# Editing a nanobody against a DUF4258 protein

The target is a DUF4258 domain-containing protein from Actinomycetes.

Target sequence: MVMDSYLFVEKTYENLATSGIPPLAVTDVLYSTPTVRRHFGSSLQVAGQDRDGAWLAVALVEDDDDDTYTVTGARHLDDDEIDAITRIIEKEER

Starting nanobody, numbered sequentially along the chain: QVQLQESGGGLVQPGGSLRLSCAASGTNFNLFAMGWYRQAPGKERELVASIGVLGFTKYAESVEGRFTISRDNVKNTLYLQMNSLKPEDTAMYYCRDKDTGSWGQGTQVTVSS

All structures and outcomes here are computed predictions, and none has been tested in the laboratory.

## Step 1: N28D, N30A and L54F

The starting nanobody is the first baseline. In its CDR1 loop, N28 grazes target N15 and T72, and N30 makes a backbone hydrogen bond to Q45. In CDR2, L54 rests against target V36, R38, Q45 and I85.

With N28D, N30A and L54F, predicted affinity falls. The variant cannot be placed reliably on the target, so no contact points to the edit responsible.

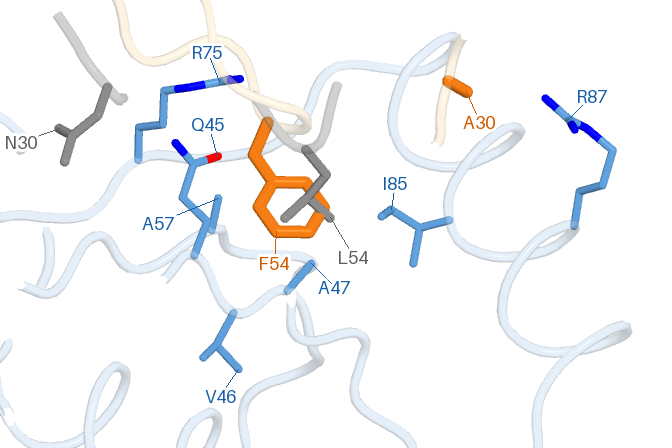
L54F and N30A near target Q45, A47 and I85, with old side chains in gray, new ones in orange and target residues in blue. Each close-up shows one of several predicted models, with close polar atoms joined by dashes; the text goes by what most predictions agree on, which may be fewer bonds.

## Step 2: N28Q and L54I

N28Q lengthens the binder's amide beside target N15 and T72. L54I shifts the branch point of the side chain lying on V36, R38, Q45 and I85.

The variant scores about level with the baseline and is not kept. I54 still meets target V36, R38 and I85 and makes a backbone hydrogen bond to Q45, while Q28 stays peripheral. Both edits probably preserve the chemistry that matters.

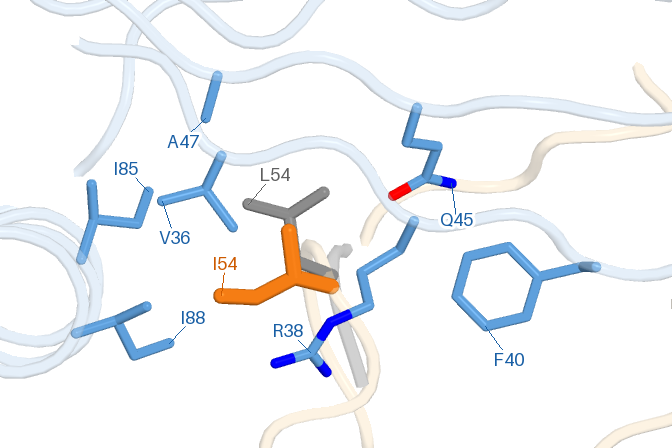
L54I among target V36, R38, Q45 and I85.

## Step 3: L31F and D99Y

Binder L31, in CDR1, sits on target A59, G73 and A74, with a backbone hydrogen bond to R75. D99, in CDR3, forms a salt bridge with the same arginine. Both become aromatic.

This is a poorer predicted binder, with no dependable pose. The rings may be too bulky for the space around R75.

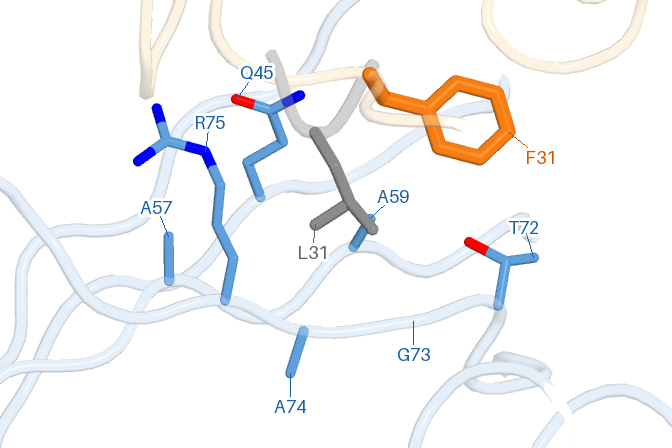
L31F beside target A59, G73, A74 and R75.

## Step 4: N30S, L31Y and D99Y

Tyrosines now replace both the binder's leucine on target A59, G73 and A74 and its aspartate paired with R75. N30S shortens the residue whose backbone bond reaches Q45.

Predicted affinity decreases, and the binding geometry is uncertain. Crowding is again plausible, but steps 3 and 4 share D99Y, so neither isolates the effect of a ring at 31.

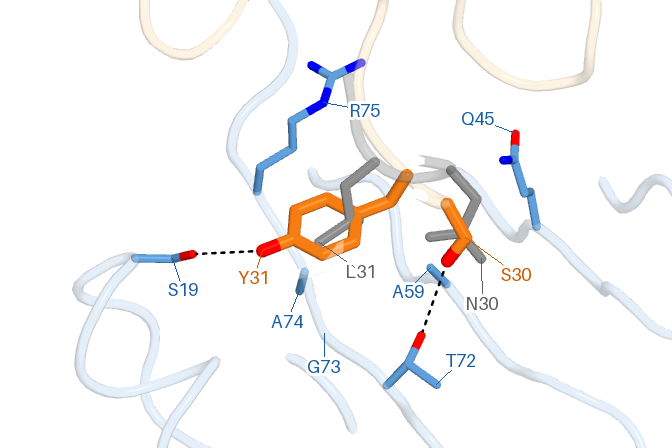
L31Y and N30S near target Q45, A59 and R75.

## Step 5: L31I and F32N

L31I changes the shape, but not the size, of the binder side chain on target A59, G73 and A74. F32N removes a neighboring ring that only brushes R75.

Predicted affinity rises, and both edits enter the baseline. I31 contacts target A57, V58, A59, A74 and R75 and keeps the backbone bond, while binder K98 gains a salt bridge to D78. Isoleucine may fit this largely nonpolar strand surface better, although F32N could also contribute.

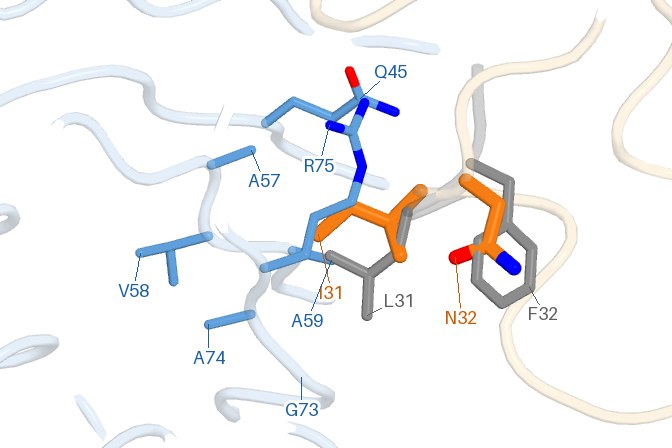
L31I and F32N with target A57, V58, A59 and R75.

## Step 6: V53Y, L54S and D99Q

Binder V53, in CDR2, lies against target A57, L77 and E81. L54 covers V36, R38 and Q45, and D99 pairs with R75. The edits enlarge the first, make the second small and polar, and neutralize the third.

The result scores far below the baseline and has no trustworthy pose. Losing nonpolar bulk at 54 is one likely cost, inseparable here from the other edits.

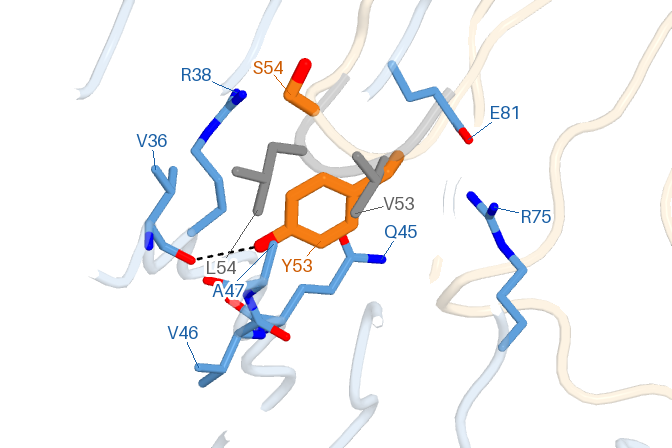
V53Y and L54S near target V36, R38, Q45 and E81.

## Step 7: F56W and K98R

F56W enlarges the CDR2 ring that leans on the target helix at A84, I85 and I88. K98R keeps the CDR3 charge that pairs with target D78.

Predicted affinity falls. R98 retains the salt bridge, but W56 now meets D80 and A84, leaving both isoleucines. That loss of hydrophobic contact may outweigh the new contact between binder I31 and target Q45.

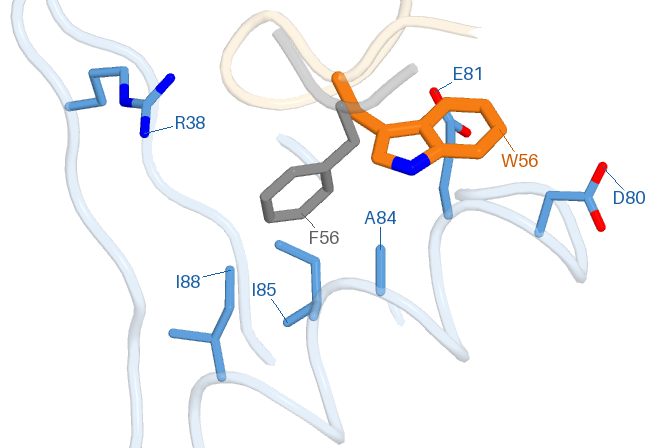
F56W beside target D80, A84, I85 and I88.

## Step 8: N30D, L54F and G55D

Aspartates replace binder N30, with its backbone bond to target Q45, and G55, at the fringe of F40. L54F puts a ring where leucine meets V36, R38 and Q45.

This better predicted binder becomes the baseline. F54 keeps those neighbors and also reaches target F40, A47 and I85, while the aspartates add no contacts. The broader coverage is a plausible cause, yet L54F also appears in step 1, so the accompanying edits or the changed baseline seem to matter.

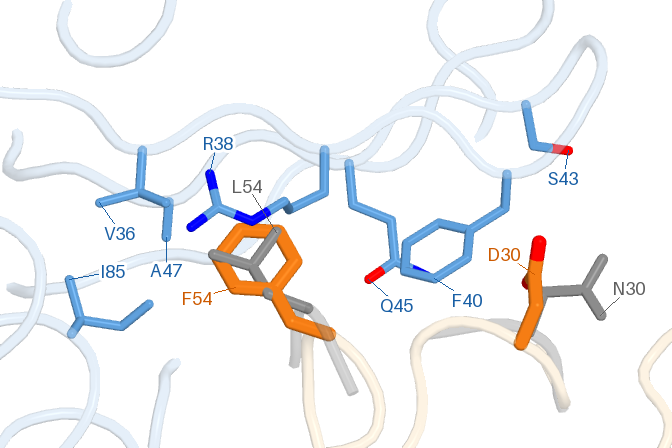
L54F and N30D with target V36, R38, F40, Q45 and I85.

## Step 9: D30S, I31V and F54R

D30S removes a binder charge near target Q45, and I31V trims the side chain on A57, V58, A59 and A74. F54R replaces the ring spanning V36, R38, I85 and their neighbors with a positive charge.

Predicted affinity falls sharply, and no reliable pose emerges. Arginine probably suits a partly hydrophobic site beside target R38 poorly, and valine may underfill the site at 31.

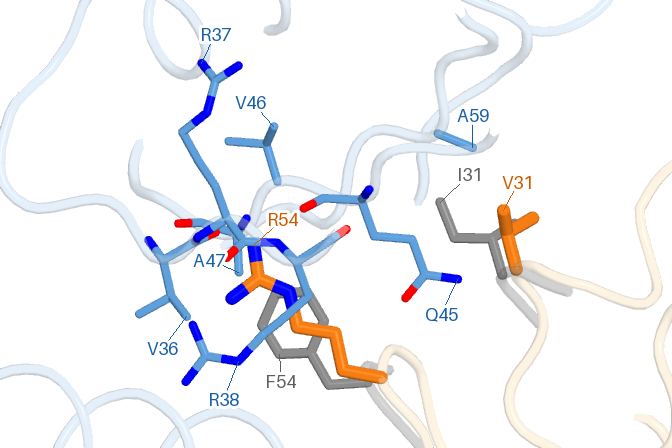
F54R and I31V, laid onto the earlier design's pose, near target V36, R38, Q45 and A59.

## Step 10: A33I and D99N

A33I enlarges a CDR1 residue that scarcely reaches target R75 and E81. D99N swaps the binder's salt-bridge partner for R75 with a neutral amide of similar size.

The pair scores above the baseline and is carried forward. I33 presses against target E81, N99 stays against R75, and I31 picks up Q45. The salt bridge appears dispensable here, perhaps because added packing compensates.

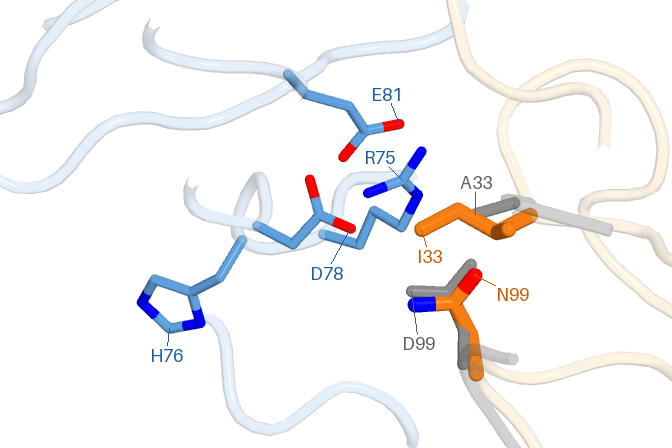
A33I and D99N beside target R75, D78 and E81.

## Step 11: I31V and N99S

Both edits shorten binder side chains: I31 touches target Q45, A59 and A74, and N99 lies along R75.

The variant is a much poorer predicted binder. S99 nearly loses R75, while V31 keeps its backbone bond and contacts A57, A59, A74 and R75, but not Q45. Looser packing may be responsible, though these modest shifts do not fully explain so large a drop.

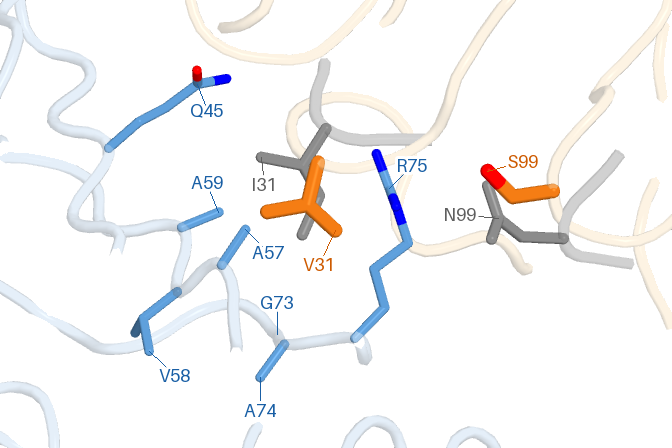
I31V and N99S near target Q45, A59, A74 and R75.

## Step 12: N28L and V53Y

N28L makes a binder residue nonpolar at the rim, where it skims target N15, S19 and T72 through A74. V53Y adds a large ring where valine meets Q45, A57 and E81.

Predicted affinity decreases. L28 reaches target G73, and Y53 hydrogen-bonds to the backbone of V46 and V58. However, Y53 gives up E81, and binder F54 loses V46 and A47, suggesting that the tyrosine takes space from its neighbor.

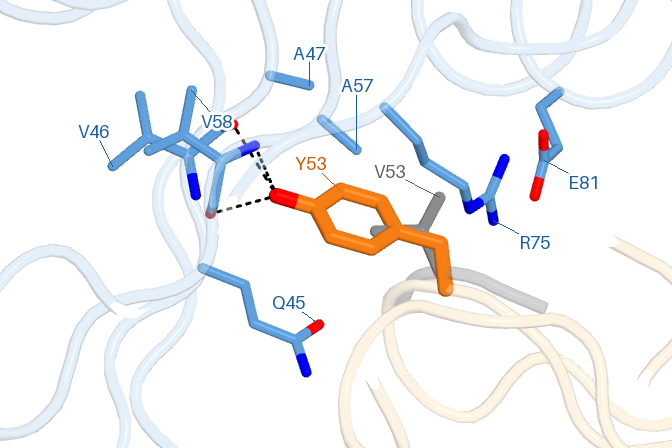
V53Y among target Q45, V46, A47, V58 and E81.

## Step 13: D30P and G52P

Prolines replace binder D30, which has the backbone bond to target Q45, and G52, a CDR2 residue just within reach of E81.

This design scores far below the baseline. P30 keeps the bond, P52 contacts E81, and binder I31 trades Q45 for V58. These contacts do not account for the loss; proline's restricted backbone may strain either loop.

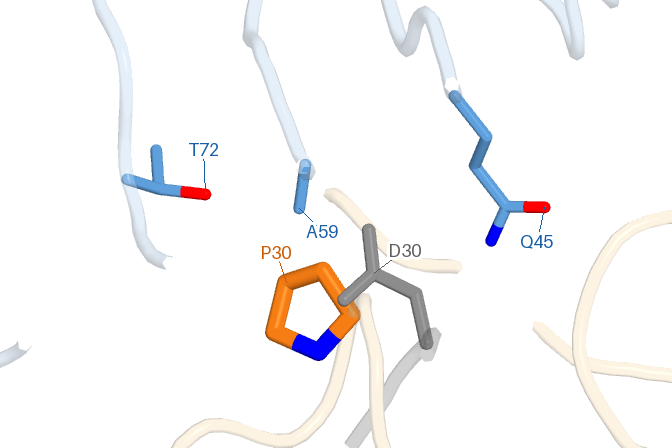
D30P near target Q45, A59 and T72.

## Step 14: N28I and V53I

Binder N28 makes only glancing contacts around target G73. V53 sits against Q45, A57 and E81, with a backbone hydrogen bond to E81. Each becomes isoleucine.

Predicted affinity increases, and the baseline takes both edits. I28 settles on target G73, I53 adds L77, and I31 gains V58. This extra nonpolar contact seems to outweigh losing the bond to E81 and the contact between binder F54 and target V46.

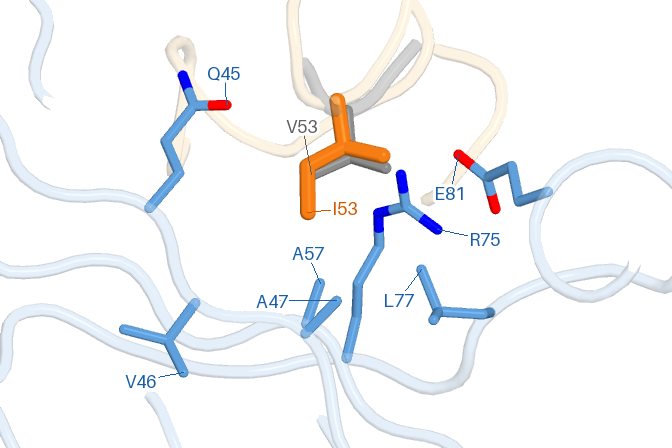
V53I with target Q45, A57, L77 and E81.

## Step 15: I28T and I53H

More polar residues now replace binder I28, on target G73, and I53, between Q45, A57, L77 and E81.

There is a large fall in predicted affinity. H53 hydrogen-bonds to Q45 and restores the backbone bond to E81, but T28 leaves G73, and binder I31 loses A57 and V58. The new bonds apparently cannot repay the lost hydrophobic packing.

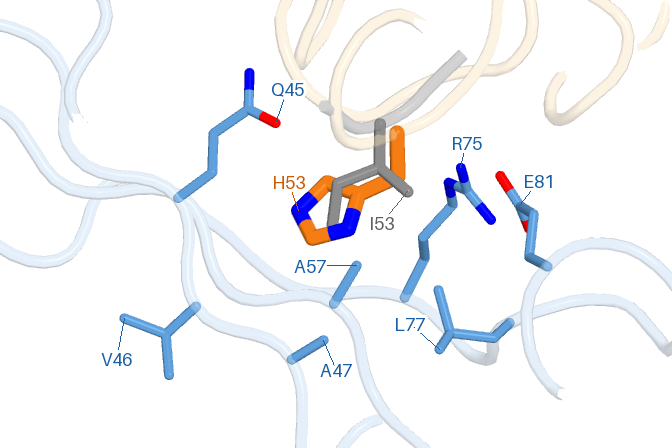
I53H among target Q45, A47, A57, L77 and E81.

## Step 16: D55S and F56W

D55S removes a binder charge at the edge of target F40. F56W enlarges the ring resting on A84 and I88.

Predicted affinity is essentially unchanged, so the baseline stands. Binder S55 and F54 both gain contact with F40, and W56 covers A84, I85 and I88, while I53 loses Q45. Unlike in step 7, tryptophan stays on the helix's isoleucines, which may be why it is tolerated.

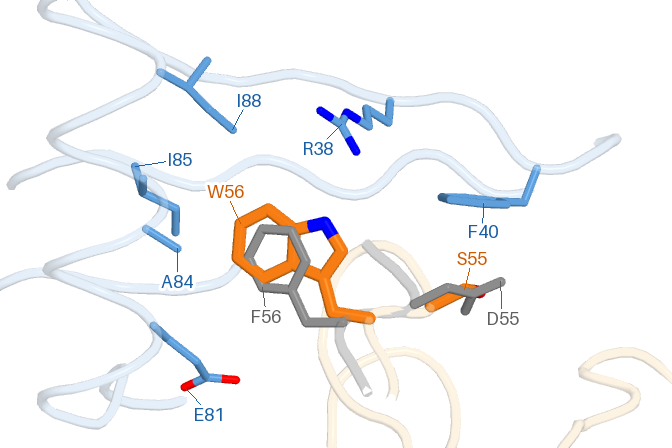
F56W and D55S beside target F40, A84, I85 and I88.

## Step 17: D30Q and I33G

D30Q lengthens and neutralizes the binder residue bonded to target Q45. I33G deletes the side chain lying against R75 and E81.

The variant scores below the baseline. Q30 adds contact with target A59 and hydrogen bonds to S43 and the L60 backbone. G33, however, retains only a trace of contact with R75, and binder F56 loses I88. Lost packing, or glycine's flexibility, may outweigh the gains.

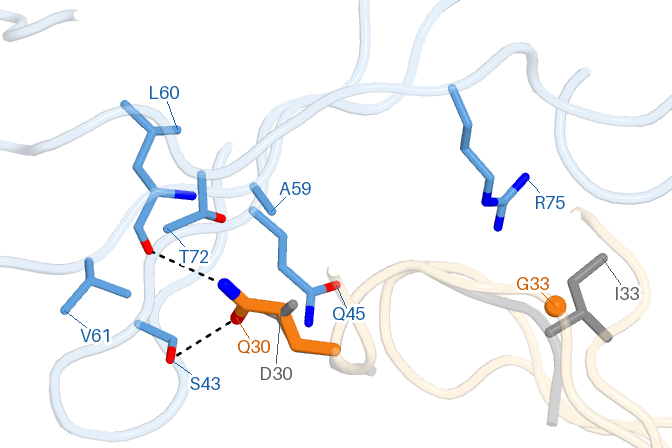
D30Q and I33G near target S43, Q45, L60 and R75.

## Step 18: I28L, I31L and N32L

Leucine goes into three CDR1 positions. I28 rests on target G73, I31 contacts Q45, A57, V58, A59 and A74, and N32 only grazes R75.

The result is a poorer predicted binder. L28 spreads onto target N15 and T72, and L32 remains peripheral. L31 shifts from Q45 and V58 toward G73 and R75, and binder N99 loses R75. Despite gains elsewhere, this agrees with step 5 in suggesting a preference for isoleucine at 31, though both steps also change the polarity of 32.

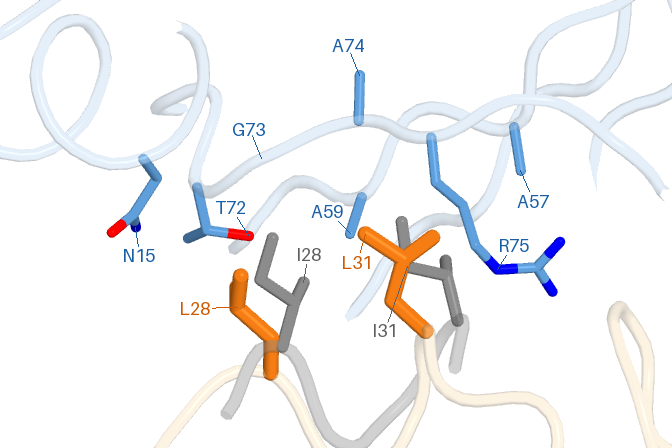
I31L and I28L with target N15, A59, T72, G73 and R75.

## The final design

The baseline from step 14 is the best overall, carrying N28I, N30D, L31I, F32N, A33I, V53I, L54F, G55D and D99N. It scores far above the starting nanobody, and its interface is predicted with moderate confidence.

Final sequence: QVQLQESGGGLVQPGGSLRLSCAASGTIFDINIMGWYRQAPGKERELVASIGIFDFTKYAESVEGRFTISRDNVKNTLYLQMNSLKPEDTAMYYCRDKNTGSWGQGTQVTVSS

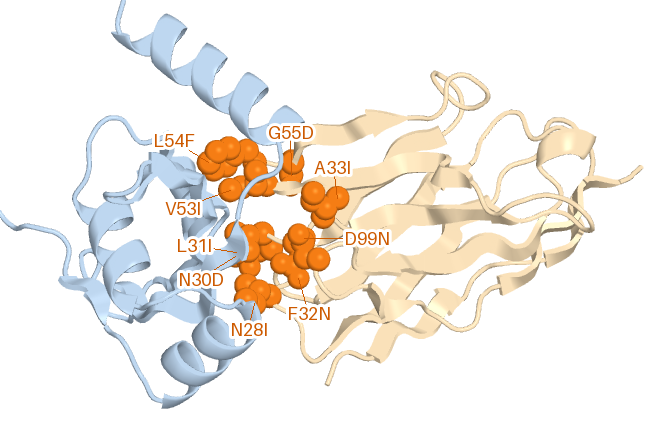
The whole final complex, with the target in pale blue, the binder in pale orange and side chains that differ from the start as orange spheres.

## What this target wants from a binder

The predictions favor a closely fitted hydrophobic core from CDR1 and CDR2, although edits always come in groups, so each preference is an inference. Binder I31 covers the target strands around A57, A59 and A74, and I53 reaches A57 and L77. F54 spans V36, R38, A47 and I85, and an aromatic ring at 56 lies on the helix at A84 and I88. Backbone hydrogen bonds link binder positions 30 and 54 to target Q45, and 31 to R75.

Around this core, the favored design has isoleucines at 28 and 33, a polar residue at 32, asparagine at 99 against target R75, and the unedited K58 paired with target D80.

The predictions disfavor designs with valine or aromatics at 31, tyrosine or histidine at 53, serine or arginine at 54, glycine at 33, or prolines at 30 and 52 together. They also disfavor extra hydrogen bonds that come at the expense of nonpolar packing.